Student: How can an antibody grip a protein surface where greasy side chains sit among both positive and negative charges? The target is a DUF1353 domain-containing protein from Helicobacter.

Target sequence: MRSFTSELRLIMSDKGESITLLEGFYYYRAPLRLDIMGEKLEHCIIVPKGFRSDGFSNFGAHFFVNKFGRGLKCAILHDYLCEQFHKGKISRKEADEIFLESMLETKAFNPLKARLIYACVRAFALLKGYE

Starting antibody Fv: VH: EVQLQESGPSLVKPSQTLSLTCSVTGDSVTSRAYSWIRKFPGNKLEYMGYINAKGNTGYHPSLKSRISITRDTSKNQYYLQLNSVTTEDTATYYCARGNDGYWGQGTSVTVSS VL: DIVLTQSPATLSVTPGDSVSLSCRASQSDGNYIHWYQQKSHESPRLLIKYAVRLESGIPSRFSGSGSGTDFTLSINSVETEDFGMYFCQQISRKTITFGGGTKLEIK

The predicted pose of the binder on its target:
């Protein structure tokens, strides 16, 4: 099963504190739902070209993600979804759940580490009052 | 290649029943959900209803009392019945498969005395 | 029921212009918005699935965006073949409905 569709192409800031995507990428969620007709519901998330992520902050889940590790796409996806949360487009809980999904689907981390990272992200979101 | 073709009368009198047939080739009518959609004069689309792979149906609430969608698996066809038609049922009627963009060419139906 | 409101009802443009067509849902029911084009005397043609996925064979000047309740179909540099009706549709776990349509016409 493929969750991401392309190689990651980006520019990193001089200090390595942010990235900007040179090309967008897709994340395909596994079809886990059926529509009212019984047809498969598919969900594709686009992280657009030019998206800027500073998901290497000290207080987010991205604090634990190696900038050059397998989880970088997952971290960028989560930063994008958190931006969408702040725009009112998605719940923080759903954004965090998609982050966990992507880490497990891509095997970016072993399952225990992925779930620990998820737990930290959920705890931070709840302390901030995010839903 | 999946193809859908509508057939039926082009003129129906008020209070009668409109009956249309969709003939499906390139796929089984039991493999997916199949739908009826209509386009009114004035370019408005209305989703009328579906029959799914298991044979269960769902209908638009405004049509629920007068619509029936059935199928004949041996002919690979499914059908629309719309009872007690009025001039407001004048439209182009389409059959379509699921949500993957396969539509028939449409058949124009006029309800007039 | 979910109501999809498309705006504007009519959009008059010159070929080469870039345009955005709006579809607003009365409440959020996921990002299960699909976009159709319908030209005179033709069946509807699927352009975009799930708000953002460009279907095979559709020119790259078409794109979809939005989430929640606000969705947009964008056409970069409109061509003469693009004039016609545009509909959004939602098919979800609970609903199937069409928007009222936007007519894209030559100025």
């Amino acid at each position: 099963m493929r969750s991401f569709t392309s190689e990651l192409r980006l520019i990193m800031s001089d200090k390595g504190e942010s990235i900007t995507l040179l090309e967008g990428f897709y994340y395909y969620r596994a079809p886990l739902r059926l529509d009212i007709m019984g047809e498969k519901l598919e969900h594709c998330i686009i992280v657009p070209k030019g998206f800027r992520s500073d998901g290497f902050s000290n207080f987010g889940a991205h604090f634990f993600v190696n900038k050059f590790g397998r989880g970088l796409k997952c971290a960028i996806l989560h930063d994008y979804l958190c931006e969408q949360f702040h725009k009112g487009k998605i719940s923080r809980k759903e954004a965090d759940e998609i982050f966990l999904e992507s880490m497990l689907e891509t095997k970016a981390f072993n399952p225990l580490k992925a779930r620990l990272i998820y737990a930290c992200v959920r705890a931070f979101a709840l302390l901030k009052g995010y839903e | 290649e999946v193809q859908l073709q509508e057939s039926g009368p082009s003129l129906v009198k008020p209070s009668q029943t409109l009956s249309l047939t969709c003939s499906v080739t390139g796929d089984s009518v039991t493999s997916r959900a199949y739908s009826w959609i209509r386009k009114f004069p004035g370019n408005k689309l209305e989703y009328m209803g579906y029959i799914n792979a298991k044979g269960n149906t769902g209908y638009h609430p405004s049509l629920k009392s007068r619509i029936s969608i059935t199928r004949d698996t041996s002919k690979n066809q499914y059908y629309l019945q719309l009872n007690s038609v009025t001039t407001e049922d004048t439209a182009t009627y389409y059959c379509a498969r699921g949500n993957d963009g396969y539509w028939g060419q449409g058949t124009s139906v006029t309800v007039s005395s | 029921d979910i109501v999809l409101t498309q705006s504007p009802a009519t959009l008059s443009v010159t070929p080469g212009d870039s345009v955005s067509l709006s579809c607003r849902a009365s409440q959020s029911d996921g990002n299960y918005i699909h976009w159709y084009q319908q030209k005179s005397h033709e069946s509807p043609r699927l352009l975009i699935k799930y708000a953002v996925r460009l279907e095979s064979g559709i020119p790259s000047r078409f794109s979809g965006s939005g989430s929640g309740t606000d969705f947009t179909l964008s056409i970069n540099s409109v061509e003469t073949e693009d004039f016609g009706m545009y509909f959004c549709q939602q098919i979800s776990r609970k609903t199937i409905t069409f928007g009222g349509g936007t007519k894209l016409e030559i100025k």

Tutor: It has to cover the nonpolar groups while leaving polar ones a partner or access to water. All structures and binding effects here are computed, and none is measured. HC and LC mark the binder's heavy and light chains, each numbered sequentially.

Student: What does LC R to K at position 93 do?

Tutor: The arginine sits near a like charge, target R33. Predicted binding is essentially unchanged. Lysine only grazes target L34, D35, I36 and L41, and it keeps the positive charge, which may be why little happens. The starting sequence remains the working design.

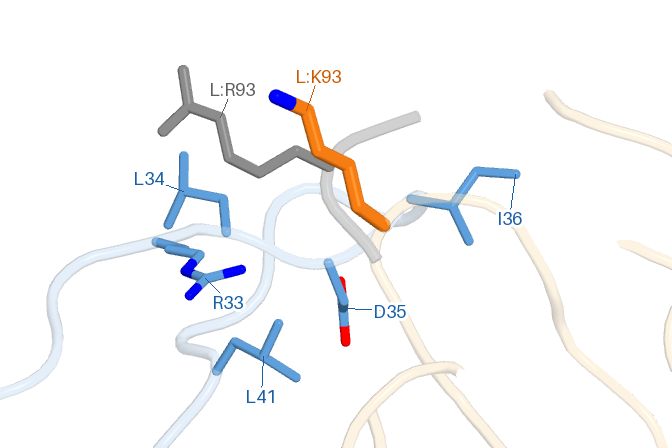
LC R to K at position 93, with the old side chain gray, the new one orange and target R33, L34, D35, I36 and L41 blue. Each close-up shows one of several predicted models, with close polar atoms joined by dashes; the text follows the consensus of the predictions, so the two can differ.

Student: And LC D to E at position 29 with I to A at position 91?

Tutor: LC D29 has no lasting contact, while LC I91 rests against target D35 and M37. The modelled interaction stays about level, so neither mutation is kept. This mutant has no reliable pose to interpret.

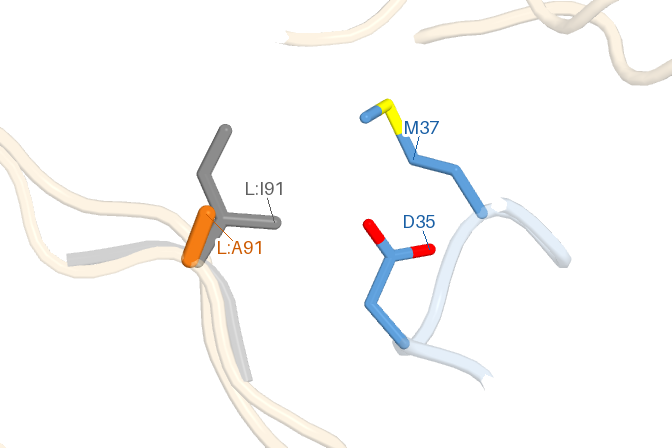
LC I to A at position 91, overlaid on the earlier pose beside target D35 and M37.

Student: What about HC R to M at position 32, with LC Y to R at position 50 and S to A at position 92?

Tutor: HC R32 forms a salt bridge with target E39. LC Y50 lies against target L41 and E42 and hydrogen-bonds to the K40 and E42 backbone, while LC S92 pairs backbone to backbone with target I36. The combination is predicted to impair binding and is dropped. Its geometry is uncertain, and no single mutation can be blamed.

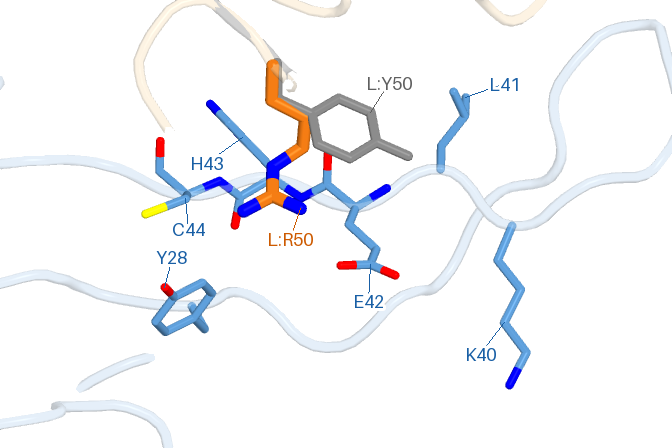
LC Y to R at position 50, overlaid on the earlier pose near target Y28 and K40 through C44.

Student: And LC Y to R at position 50 alone?

Tutor: That replaces the same tyrosine along target K40 through E42. The modelled interaction gets weaker, so tyrosine stays. Arginine's placement is unclear, but a flexible cation plausibly cannot reproduce the ring's packing and hydrogen bonds.

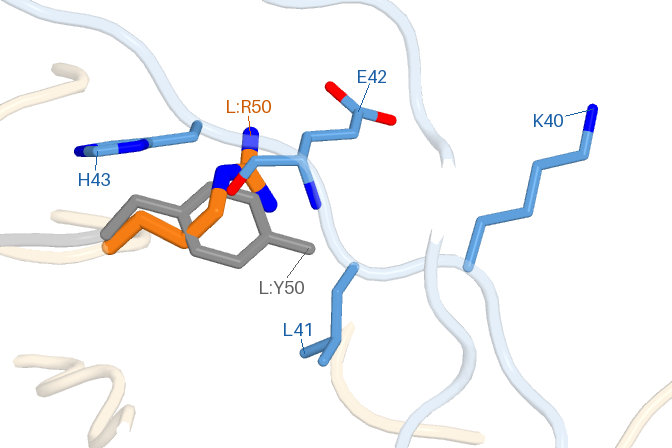
LC Y to R at position 50, overlaid on the earlier pose beside target K40 through H43.

Student: How about LC V to W at position 52?

Tutor: Valine touches target C44 and I46 on a strand. Predicted binding hardly moves, and valine is retained. Tryptophan finds no consistent contact, so its extra surface apparently goes unused.

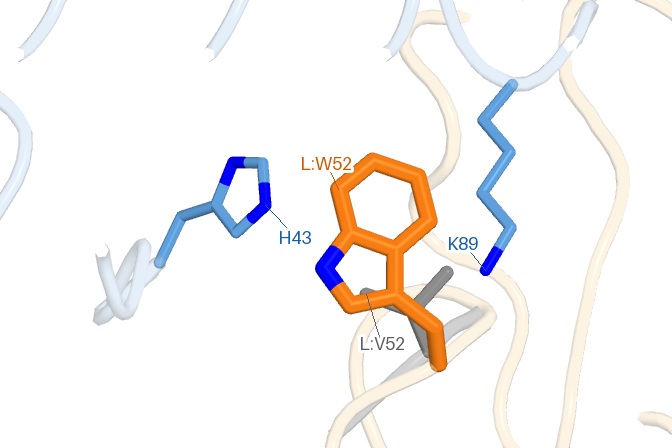
LC V to W at position 52, with the old binder overlaid on the new pose near target H43 and K89.

Student: What happens with LC Y to A at position 32 and T to S at position 95?

Tutor: LC Y32 leans on target L41, and LC T95 brushes target I36. The pair is predicted to improve binding and enters the working design. Both new residues touch those partners only lightly. HC Y50 gains packing against target I36, while LC I91 loses it against target M37. Smaller side chains may let the interface resettle, though their contributions cannot be separated.

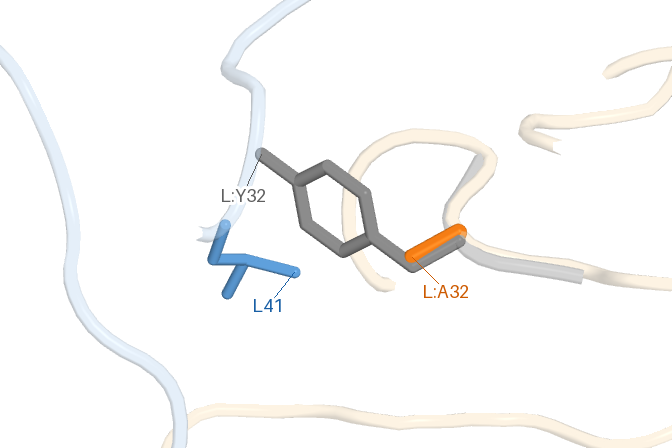
LC Y to A at position 32, with the old binder overlaid on the new pose beside target L41.

Student: Then HC Y to L at position 50 and N to W at position 99, plus LC A to W at position 51?

Tutor: HC Y50 covers target I36 and M37 and hydrogen-bonds to the I36 backbone. HC N99 hydrogen-bonds to target D35, and LC A51 skims target I46. The modelled interaction gets much weaker, so the mutant is discarded. No dependable pose emerges, but lost hydrogen bonds and added bulk are both possible causes.

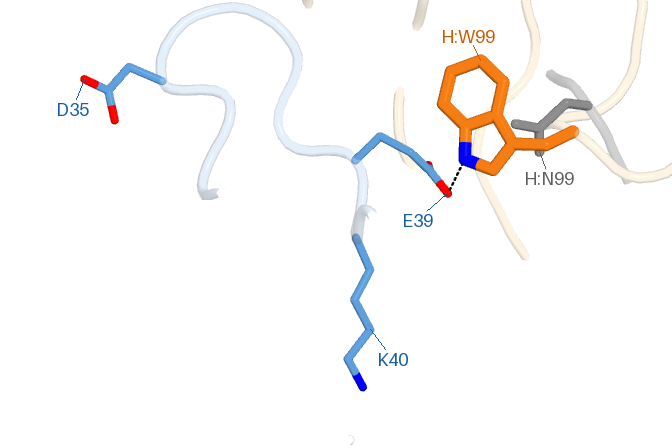
HC N to W at position 99, with target D35, E39 and K40.

Student: What of HC A to V at position 33, with LC R to K at position 53 and S to R at position 95?

Tutor: HC A33 nestles against target M37 and E39, its backbone hydrogen-bonding to E39. LC R53 makes a salt bridge with target E42, and LC S95 grazes target I36. These mutations are predicted to impair binding severely, and none is kept. The new contacts are unresolved, so crowding where small residues sat is only a guess.

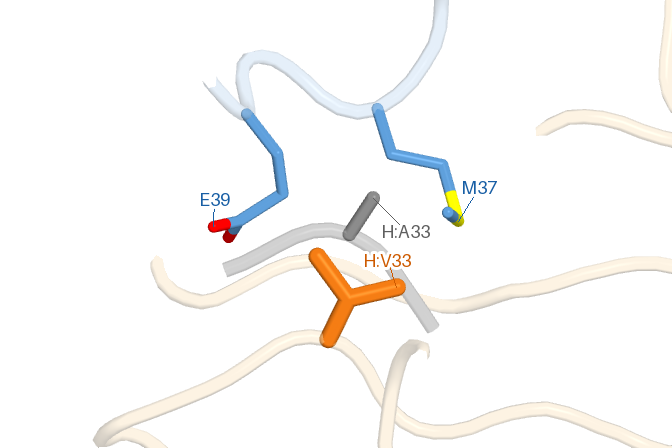
HC A to V at position 33, with target M37 and E39.

Student: And HC Y to V at position 50, with LC G to A at position 30 and Y to D at position 50?

Tutor: HC Y50 holds target I36 and M37, LC Y50 holds target E42, and LC G30 just reaches target R33 and C44. A far weaker modelled interaction leaves the working design unchanged. There is no trustworthy pose, though losing two rings that also hydrogen-bond to target backbone is probably costly.

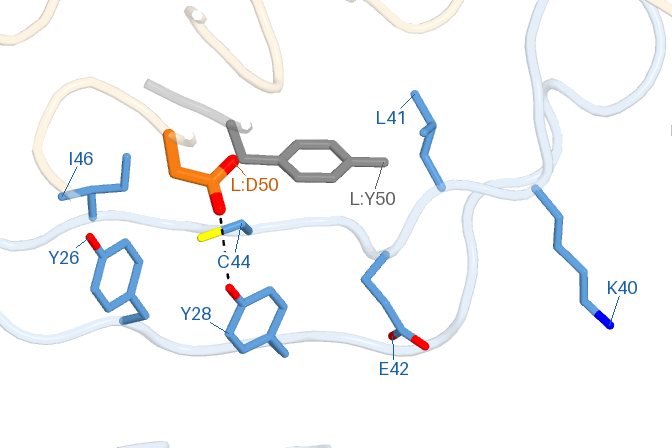
LC Y to D at position 50, with target residues including Y28, K40, L41 and E42.

Student: What about LC G to Y at position 30, A to V at position 51 and I to A at position 91?

Tutor: The glycine has only glancing contact with target R33 and C44, as does the alanine with I46; the isoleucine sits against target D35. The modelled interaction gets stronger, and all three carry forward. LC Y30 lies against target R33, L41 and H43, hydrogen-bonds to R33 and pairs backbones with C44. LC V51 meets target Y26, while LC A91 makes little contact. Elsewhere, LC V52 reaches target T5 and the LC G66 backbone hydrogen-bonds to target Y26, though HC D100 nears the like-charged target E39. The broader contact probably helps, but credit belongs to the set.

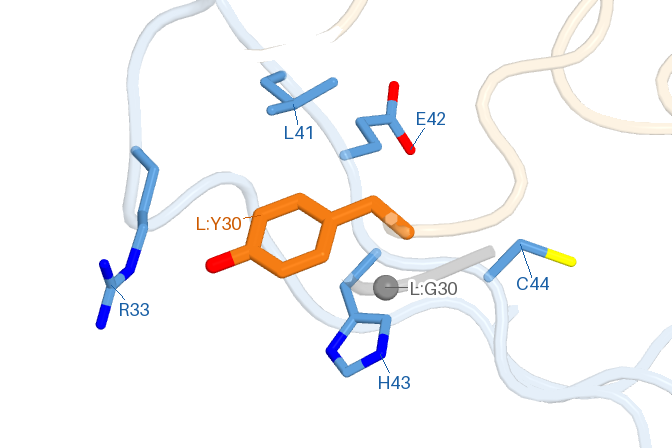
LC G to Y at position 30, with target R33 and L41 through C44.

Student: Then LC Y to D at position 30 and S to T at position 95?

Tutor: The tyrosine spans target R33, L41, H43 and C44, and the serine skims target I36. This pair is predicted to impair binding and is set aside. Aspartate forms a salt bridge with target R33, threonine still only skims I36, and HC Y50 loses its I36 packing. A charge pair seemingly cannot replace the ring, even with some packing gained elsewhere.

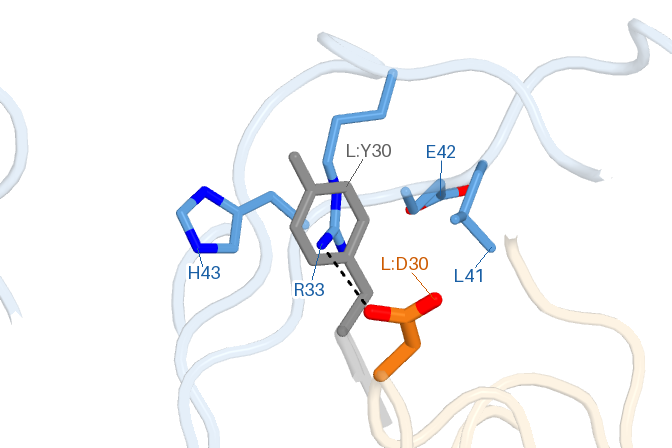
LC Y to D at position 30, with target R33, L41, E42 and H43.

Student: How about HC G to L at position 98 with LC Y to F at position 50?

Tutor: HC G98 lightly touches target M37 and E39. LC Y50 now has packing and hydrogen bonds with target Y28 and E42, and also hydrogen-bonds to the K40 backbone. The modelled interaction becomes far weaker, so both are rejected. Without a clear pose, either leucine's bulk or the missing hydroxyl could be responsible.

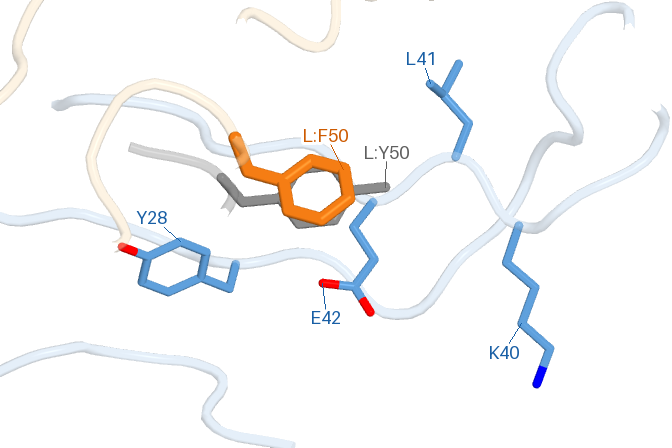
LC Y to F at position 50, with target Y28, K40, L41 and E42.

Student: And LC V to S at position 52?

Tutor: Valine now rests against target T5, Y26 and Y28. Serine is predicted to improve binding and joins the working design. It keeps the Y26 packing and hydrogen-bonds to Y28, suggesting that a small polar group suits this spot.

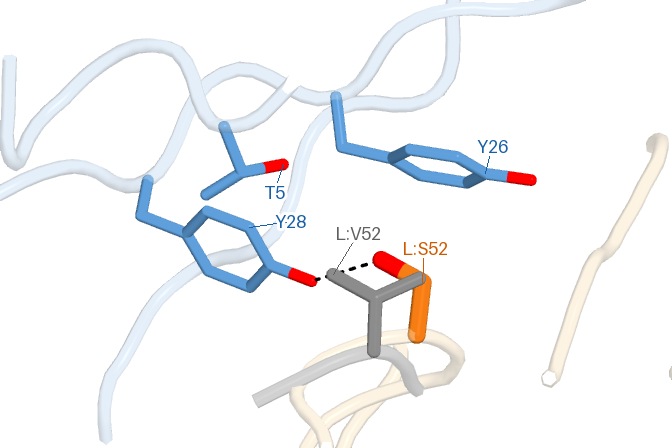
LC V to S at position 52, with target T5, Y26 and Y28.

Student: What about HC K to S at position 54, with LC Y to D at position 30 and S to V at position 52?

Tutor: HC K54 has no stable contact, LC Y30 engages target R33, L41, H43 and C44, and LC S52 meets target Y26 and Y28. Together they are predicted to impair binding sharply, so the working design stands. HC S54 stays disengaged, LC D30 pairs with target R33 and touches L41, and LC V52 packs without the hydrogen bond. LC V51 also loses target C44. The two LC mutations probably compound each other.

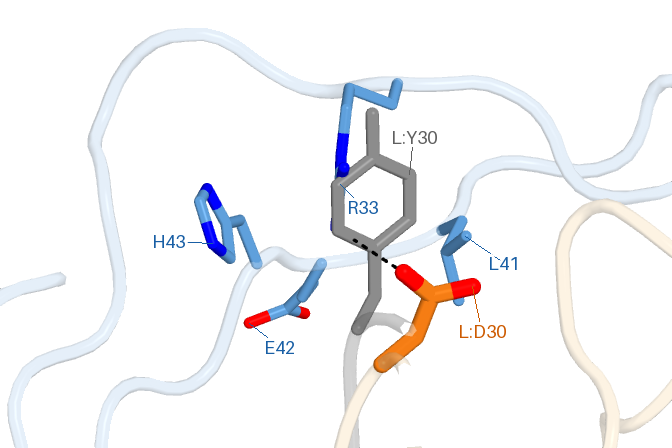
LC Y to D at position 30, beside target R33 and L41 through H43.

Student: And HC G to T at position 98, with LC D to N at position 29 and Y to Q at position 50?

Tutor: HC G98 brushes target M37 and E39, LC D29 has no regular partner, and LC Y50 engages target Y28 and E42. The modelled interaction gets much weaker, and nothing carries forward. The pose is uncertain; losing the ring or crowding the glycine's space might explain it.

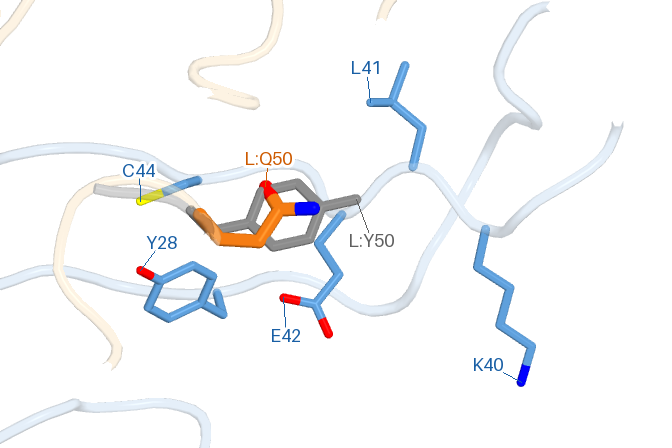
LC Y to Q at position 50, with target Y28, K40, L41, E42 and C44.

Student: Which design comes out best overall?

Tutor: The working design, carrying LC Y30, A32, V51, S52, A91 and S95. Its predicted binding is far stronger than at the start, with moderate confidence in the modelled interface.

Final sequence: VH: EVQLQESGPSLVKPSQTLSLTCSVTGDSVTSRAYSWIRKFPGNKLEYMGYINAKGNTGYHPSLKSRISITRDTSKNQYYLQLNSVTTEDTATYYCARGNDGYWGQGTSVTVSS VL: DIVLTQSPATLSVTPGDSVSLSCRASQSDYNAIHWYQQKSHESPRLLIKYVSRLESGIPSRFSGSGSGTDFTLSINSVETEDFGMYFCQQASRKSITFGGGTKLEIK

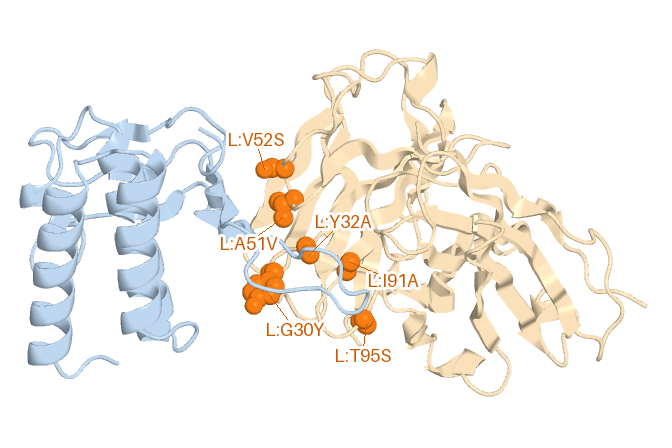
The final complex, with the target pale blue, the binder pale orange and side chains that differ from the start as orange spheres.

Student: So what does this target want from a binder?

Tutor: The predictions favor tyrosines that combine packing with hydrogen bonds: HC Y50 at target I36 and M37, LC Y50 at target Y28 and E42, and LC Y30 at target R33, L41 and H43. Beside target Y26, they favor compact residues, nonpolar LC V51 and polar LC S52. HC R32 and LC R53 supply positive partners for target E39 and E42, HC N99 hydrogen-bonds to target D35, and LC I96 covers target I36 and M37.

They argue against replacing those tyrosines, even for a salt bridge, although only LC Y50 is replaced on its own. They also suggest keeping HC A33 and G98 small, with the caution that this evidence comes entirely from combined mutations.